Designing a nanobody against an acyl-ACP thioesterase

The target is an acyl-ACP thioesterase from Cyclobacteriaceae, possibly one domain of the full protein.

Target sequence: MPINQPFQYSKEFEVLSFQVDPKGNLRWASLGDLLQEVAWKHADSRDFGQALFDKGLVWVLSRFHIEVKKMPRWGDKIRVETAGRGVSKLFALREFSVSDASGNQLAWAMSAWLLLDINSKRPQRPAAVLPSELFDPIADENIVPARVEIPLIQDHHTRIKVLPSDLDMNNHVNNVSYIRWIEDVALSNEFSMSSLRINYLAEALCGEAIDIAATKVGNQTFISGMHEGKGIFAAAIE

The binder is a nanobody, a single antibody domain with three binding loops, CDR1 to CDR3.

Starting design: QVQLQESGGGLVQAGGSLRLSCAASGNINSLFIMGWYRQAPGKEREFVAAIYWSGSTKYADSVKGRFTISRDNAKNTVYLQMNSLKPEDTAVYYCASITRPYWGQGTQVTVSS

Computed backbone of the complex, before any changes:
């Protein structure tokens, strides 16, 4: 069934000069930064983070689906809204909406998060280990971001090295660094990008080489990242 | 406020085709994800298909390969092309905004054997 619950938290931003691409549009990685910051502020990291960490648990972003009708430009004022959208099996869902100063929706996103045991790295069922009052009603399965399946044959190949600037404050590759790599592939090959679906498959470590490949199939471009045969991410853009 | 109006339902023999339309009016900027649900008598309303602003689509397993959802953003209209219809496709079909509580009134589809 369709979601019938309002957004629960919002924050306003101005698009700043360091957040835009050479054409003056907000970068996809910068959009990802804003979405993650709003999610962090809403989740109240001390209550949601420290209590979970004391239990040996951590949230990890597993899937992200972002749809952009119109990217805001340098100097635009935007509003980001977010809400938790319940749990589907292992996934905890969080929805986002981005609007301009006039209230026109510019972008929409859905994220799927896994709750991991810090030591075993195994997913936990959020409904089994967390108080039910921390979540909205159970989400409809149909809003869960889809798995991305990479075609066997890929055409465009490049290699990048994971750099210190790709890491977040927890010494992990920032989720938006993957988005930046994907956007760079799109810009370098003139692929259009109005939507992004990404599956975060494995961590990459500073100094590792990531083999990135892309192929266009119909209206979509599929982009994979591999390290020594191991899938790091799988993405589709349109 | 958004209003959704379905059309194109009717009676068709098994193996036949129908095309449903859903016209949206009002504040259409909130219609980022559109979809179709259906409800057979005595059953719960179930998901059929969804389409995103970008044109990306999602289908229920029971209709994959037979149904095609499309949208014309200039006309604010969503379509459901239903091919190879089966008696079990008989239901009232509803247009909906997936992430908002906007529903059409429904259109009846009846597939006779």
């Amino acid at each position: 069934m369709p979601i019938n619950q309002p957004f629960q938290y919002s924050k306003e931003f101005e698009v700043l000069s360091f957040q835009v691409d050479p054409k003056g549009n907000l970068r996809w990685a910068s959009l990802g930064d804003l979405l993650q910051e709003v999610a962090w502020k809403h989740a109240d990291s001390r209550d949601f983070g420290q209590a979970l960490f004391d239990k040996g648990l951590v949230w990890v972003l597993s899937r992200f689906h972002i749809e952009v009708k119109k990217m805001p430009r340098w100097g635009d004022k935007i509003r980001v809204e977010t809400a938790g959208r319940g749990v589907s099996k292992l996934f905890a869902l969080r929805e986002f909406s981005v609007s301009d100063a006039s209230g026109n929706q510019l972008a929409w996103a859905m994220s799927a998060w896994l709750l991991l045991d810090i030591n075993s790295k195994r997913p936990q069922r959020p409904a089994a280990v967390l108080p039910s009052e921390l979540f909205d009603p159970i989400a409809d399965e149909n809003i869960v971001p889809a798995r991305v399946e990479i075609p066997l044959i890929q055409d465009h190949h490049t290699r990048i090295k994971v750099l210190p600037s790709d890491l977040d404050m927890n010494n992990h590759v920032n989720n938006v660094s993957y988005i930046r790599w994907i956007e760079d592939v799109a810009l370098s090959n003139e692929f259009s990008m109005s939507s992004l679906r990404i599956n975060y498959l494995a961590e990459a470590l500073c100094g590792e080489a990531i083999d990135i490949a892309a192929t266009k199939v119909g209206n979509q471009t599929f982009i994979s990242g591999m390290h020594e045969g191991k899938g790091i991410f799988a993405a589709a853009i349109e | 406020q958004v209003q959704l109006q379905e059309s194109g339902g009717g009676l068709v023999q098994a193996g036949g085709s129908l095309r449903l339309s859903c016209a949206a009016s009002g504040n259409i900027n909130s219609l980022f994800i559109m979809g179709w649900y259906r409800q057979a008598p005595g059953k719960e309303r179930e998901f059929v298909a969804a389409i995103y602003w970008s044109g990306s689509t999602k289908y229920a397993d029971s209709v994959k390969g037979r149904f095609t959802i499309s949208r014309d953003n200039a006309k604010n209209t969503v379509y459901l092309q239903m091919n190879s219809l089966k008696p079990e496709d008989t239901a009232v079909y509803y247009c909906a905004s997936i992430t908002r509580p906007y529903w059409g009134q429904g259109t009846q589809v009846t597939v006779s054997s």

The site centers on target strands bearing His65, Glu67, Gln105 and Trp108, flanked by the N-terminus and a short helix at Asn142. The binder's CDR1 and CDR2 lie against the strands, while CDR3 reaches the N-terminus. Numbering is sequential along each chain, with no antibody scheme applied.

All structures and binding outcomes here are computer predictions, not measurements. Each variant makes swaps in the binder and is compared with the working design, the best one so far.

Q: What does A96W+I98M do in CDR3?

A: The pair is predicted to destabilize the complex. Trp96 rests against the target's Pro2, which Ala96 only grazes, and binder Ser30 gains a hydrogen bond to target Gln105. Met98 meets the target's Ile143 but lacks Ile98's backbone hydrogen bond to target Ile3. That loss may outweigh the gains, and the starting design stays.

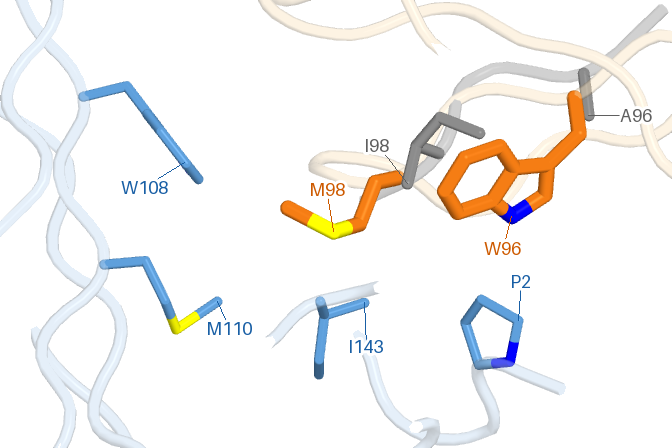
A96W+I98M, with old side chains in gray, new ones in orange and the target's Pro2, Trp108, Met110 and Ile143 in blue. These views use one predicted model apiece and draw its polar contacts as dashes; the text goes by what most predictions agree on, which may be fewer bonds.

Q: How does I98T fare on its own?

A: It is computed to be unfavorable. Thr98 keeps no lasting contact with the target, losing the bond to Ile3. Since threonine has the same backbone groups, the smaller, more polar side chain probably changes how the loop sits.

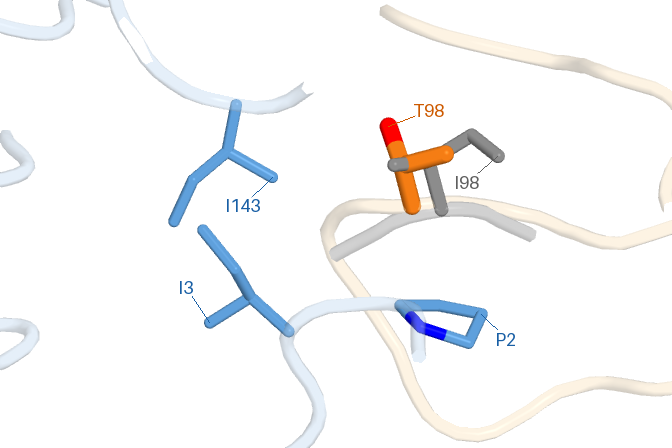
I98T with the target's Pro2, Ile3 and Ile143.

Q: What happens with F32V in CDR1?

A: This swap is predicted to destabilize the complex. Phe32 lies against the target's Glu67, Lys69, Gln105, Ala107 and Trp108, whereas the valine variant has no reliable modelled placement. Valine is hydrophobic too, but likely too short to span this patch.

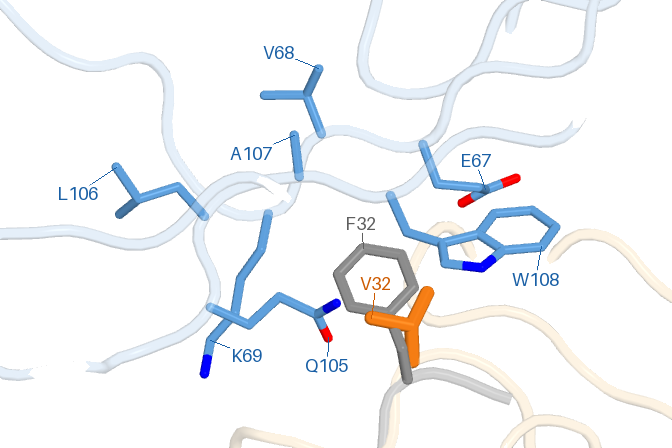
F32V among target residues including Glu67, Lys69, Gln105 and Trp108.

Q: And F32Y+S54N, across CDR1 and CDR2?

A: The combination is computed to be strongly unfavorable. It alters both the Phe32 ring and Ser54, which hydrogen bonds to the target's Glu67 through backbone and side chain. The variant's position on the target is uncertain, and this pair alone cannot assign blame.

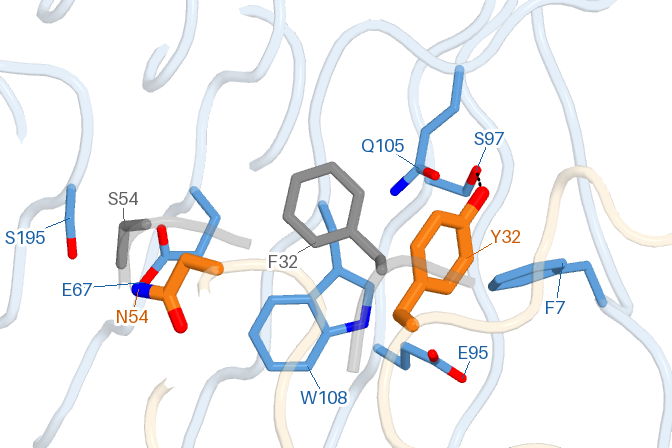
F32Y+S54N with target residues including Glu67, Glu95, Gln105 and Trp108.

Q: What comes of I33V+Y52E?

A: A large destabilization of the complex is predicted. Binder Ile33 and Tyr52 both touch the target's Trp108, and Tyr52 also covers His65 and Glu67. No dependable arrangement emerges after the swaps. Trading a ring for a negative charge near Glu67 is a plausible cause, though the shorter Val33 may contribute.

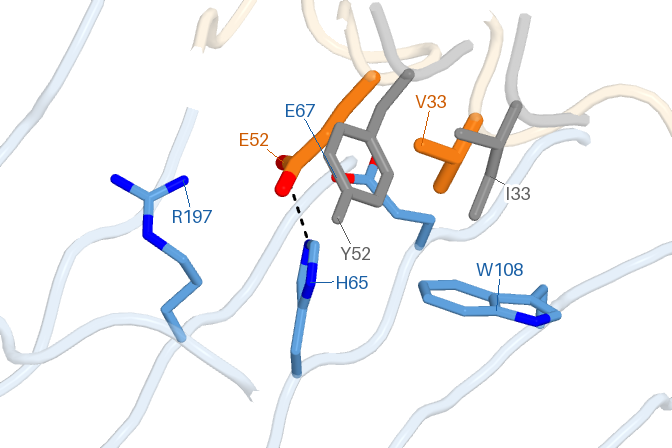
I33V+Y52E with the target's His65, Glu67, Trp108 and Arg197.

Q: How does the design respond to I33G+T99S?

A: The result is computed to be unfavorable. Ser99 still touches the target's Trp108, as Thr99 does, but Gly33 has no side chain to do so. Binder Leu31 gains a backbone hydrogen bond to target Lys69, while binder Tyr37 leaves the N-terminus and Ser56 loses its bond to target Glu238. Thinner cover over Trp108 may be part of the cost.

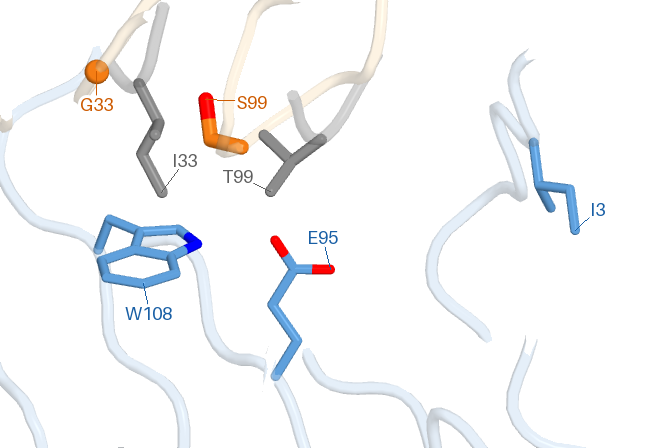
I33G+T99S with the target's Ile3, Glu95 and Trp108.

Q: What is the effect of S56V in CDR2?

A: It is predicted to stabilize the complex, and this variant becomes the working design. Ser56's hydrogen bond to the target's Glu238 gives way to Val56 packing against target Arg197. Arginine's hydrocarbon stem can partner a nonpolar group, which may be worth more than a bond that competes with water. The gain comes despite lost packing of binder Tyr37 on Pro2 and binder Lys58 on Asn142.

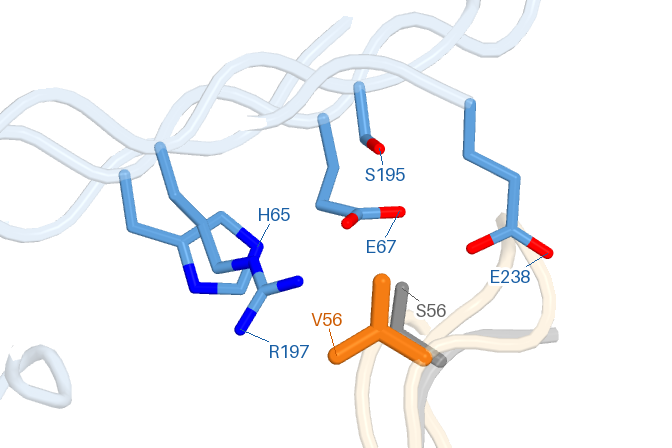
S56V with target residues including Ser195, Arg197 and Glu238.

Q: With Val56 in place, what does I33G+W53L do?

A: The pair is computed to be unfavorable. Leu53 takes over Trp53's contact with the target's Lys69, but Gly33 again leaves Trp108. The binder's Tyr37 and Lys58 regain their packing, while Ile98 loses its bond to target Ile3. Both Gly33 variants fall behind, suggesting that a side chain matters here, although neither isolates it.

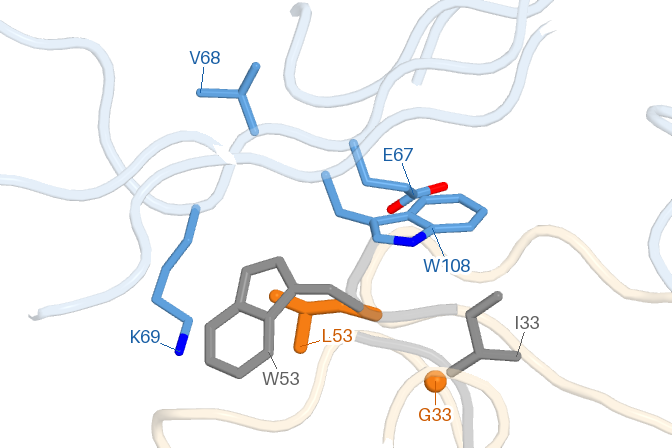
I33G+W53L with the target's Glu67, Val68, Lys69 and Trp108.

Q: What about G55L+S97R?

A: These swaps are predicted to destabilize the complex severely. Leu55, like the glycine, only brushes the target's Glu238, and position 97 trades a faint contact with Pro2 for one with Asn4. Binder Ile98 and Trp103 lose their holds on target Ile3 and Met1. The added bulk may distort the loops, but the contacts do not fully explain so large a drop.

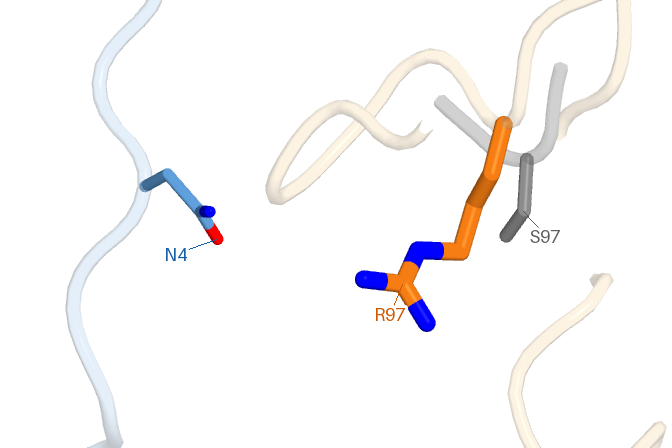
S97R with the target's Asn4.

Q: Where does F32D+P101L lead?

A: It is computed to be highly unfavorable, and the variant cannot be placed on the target with confidence. Phe32's broad contact is replaced by a short, negatively charged side chain that could repel the target's Glu67. The swap of binder Pro101, which touches target Asn4, may also contribute.

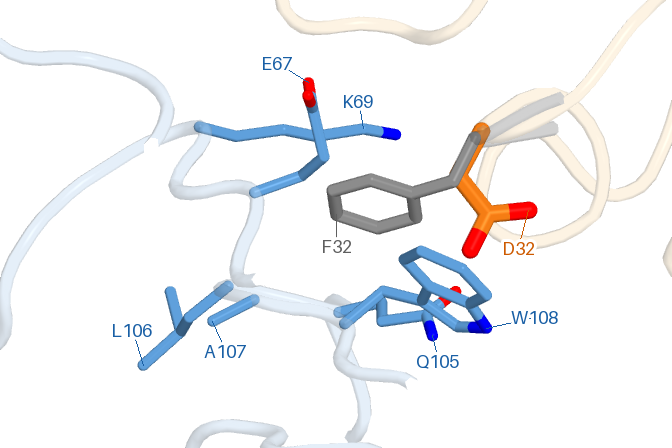
F32D, laid onto the earlier design's pose, with target residues including Glu67, Lys69 and Trp108.

Q: What does F32Y do alone?

A: It is predicted to destabilize the complex sharply. Yet Tyr32 keeps the same neighbors as Phe32 and adds a hydrogen bond to the backbone of target Ala107, while binder Ser30 gains one to Gln105. These contacts do not explain the result, though burying a hydroxyl may cost more than its bond repays. This swap could account for much of the earlier F32Y+S54N result.

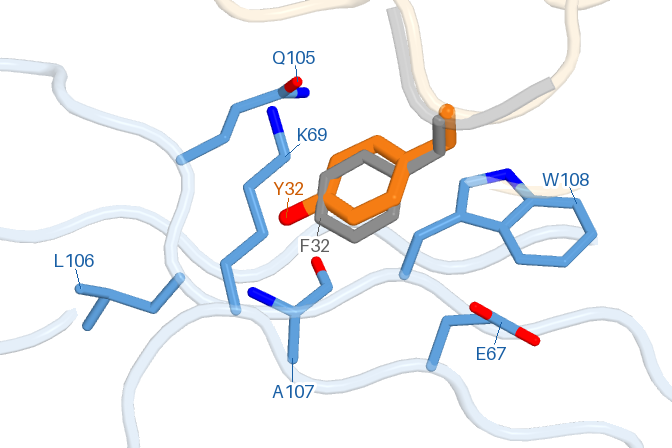
F32Y with target residues including Gln105, Ala107 and Trp108.

Q: How does A96T+P101M turn out in CDR3?

A: This variant is computed to be unfavorable. Thr96 only skims the target's Pro2 and Met101 touches Asn4, much like the residues they replace. Nearby, binder Ile98 loses its bond to target Ile3 and Thr99 leaves Trp108, suggesting that the loop shifts without finding new partners.

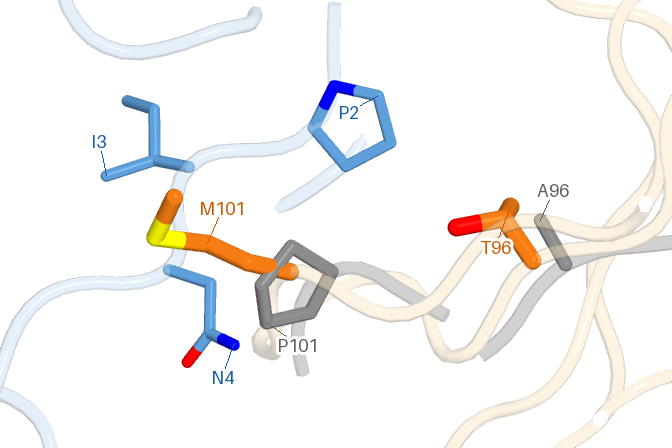
A96T+P101M with the target's Pro2, Ile3 and Asn4.

Q: What follows from Y52F in CDR2?

A: The swap is predicted to destabilize the complex. Phe52 still lies against the target's His65, Glu67 and Trp108, and binder Asn29, Tyr37 and Lys58 even gain packing, so the contacts give no clear reason. Tyrosine's hydroxyl may suit the polar surroundings, although no hydrogen bond from it is seen.

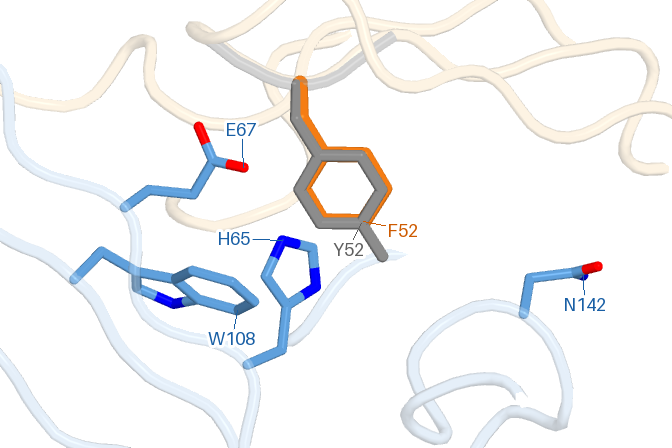
Y52F with the target's His65, Glu67, Trp108 and Asn142.

Q: What does F32W do?

A: It is computed to be favorable and joins Val56 in the working design. Trp32 keeps all of phenylalanine's partners and also reaches the target's Leu106. The larger double ring probably fills the patch more completely, without tyrosine's projecting hydroxyl.

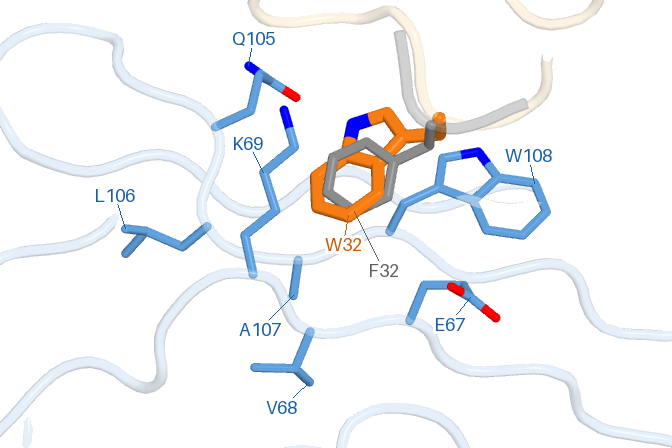
F32W with target residues including Lys69, Leu106, Ala107 and Trp108.

Q: And W32N at the same position?

A: A marked destabilization of the complex is predicted, so Trp32 stays. With asparagine, the binder has no convincing placement on the target. A small amide presumably cannot replace the broad surface that tryptophan lays across Glu67, Lys69 and Gln105 through Trp108.

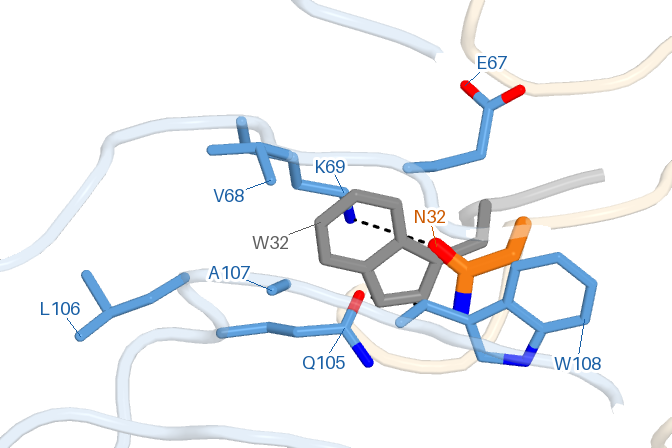
W32N with target residues including Glu67, Lys69, Leu106 and Trp108.

Q: What happens when R100P+P101R exchanges two CDR3 neighbors?

A: The exchange is predicted to stabilize the complex, and both swaps enter the working design. Arg100 only grazes the target's Pro2 and Ile3, and Pro100 makes no lasting contact. Position 101 leaves target Asn4 for a salt bridge between Arg101 and target Asp140. Binder Tyr37 now hydrogen bonds to Asp140, Ile98 packs against it, and Thr99 bonds to target Glu95.

This network seems to outweigh the lost contacts with the target's Ile3 and Met1. Proline may help orient the arginine, but neither swap is tested alone.

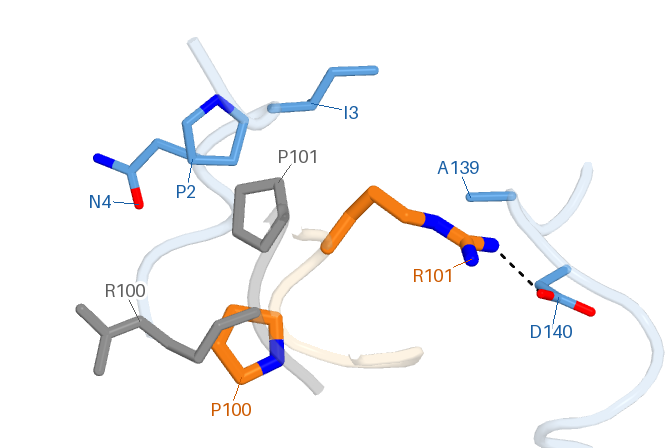
R100P+P101R with the target's Pro2, Ile3, Asn4, Ala139 and Asp140.

Q: How does V56I compare?

A: It is computed to be essentially neutral, and Val56 is kept. Ile56 rests against the target's Arg197 just as valine does, so the extra carbon appears to add little.

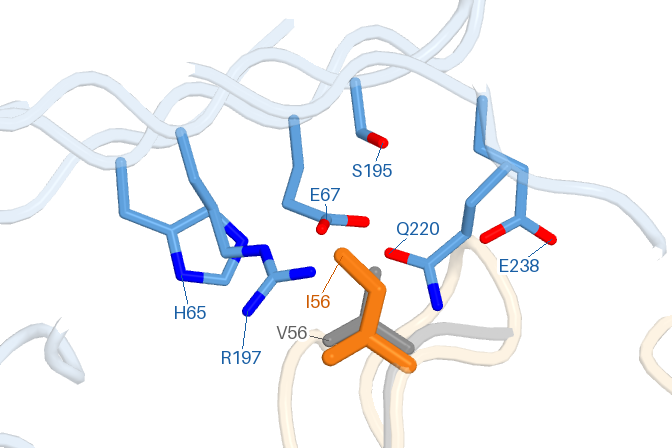
V56I with target residues including Ser195, Arg197 and Glu238.

The best design overall carries F32W+S56V+R100P+P101R. It is predicted to bind far better than the starting design, and its interface is modelled with confidence.

Final design: QVQLQESGGGLVQAGGSLRLSCAASGNINSLWIMGWYRQAPGKEREFVAAIYWSGVTKYADSVKGRFTISRDNAKNTVYLQMNSLKPEDTAVYYCASITPRYWGQGTQVTVSS

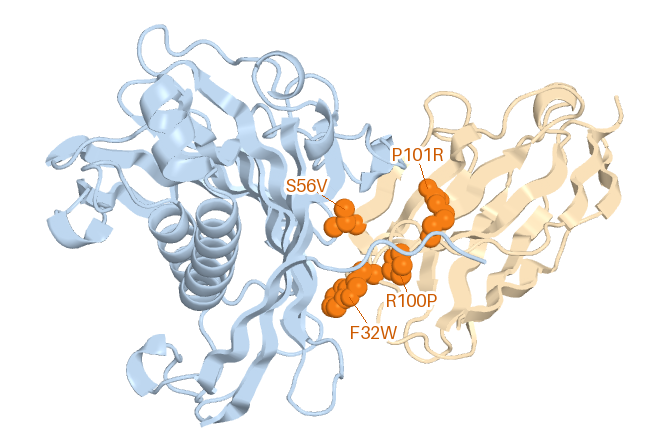
The whole final complex, with the target in pale blue, the binder in pale orange and side chains that differ from the start as orange spheres.

For this target, the predictions favor a large aromatic side chain at binder position 32, ideally tryptophan, against target Glu67, Lys69 and Gln105 through Trp108. They favor keeping Tyr52 and probably Ile33 beside the target's Trp108, and valine or isoleucine at position 56 against its Arg197. In CDR3 they favor Pro100 with Arg101, whose positive charge meets target Asp140, supported by binder Tyr37 and Ile98, while Thr99 bonds to target Glu95. The binder's Asn29, Ser54 and Lys58 supply further hydrogen bonds, though none is tested alone.

The predictions argue against small side chains or tyrosine at position 32, phenylalanine at 52 and threonine at 98. Evidence from paired swaps also cautions against acids near the target's Glu67, glycine at binder position 33 and bulk at 55 or 97. The backbone bond to target Ile3 appears dispensable when CDR3 gains other partners, and an added hydrogen bond does not by itself improve predicted binding.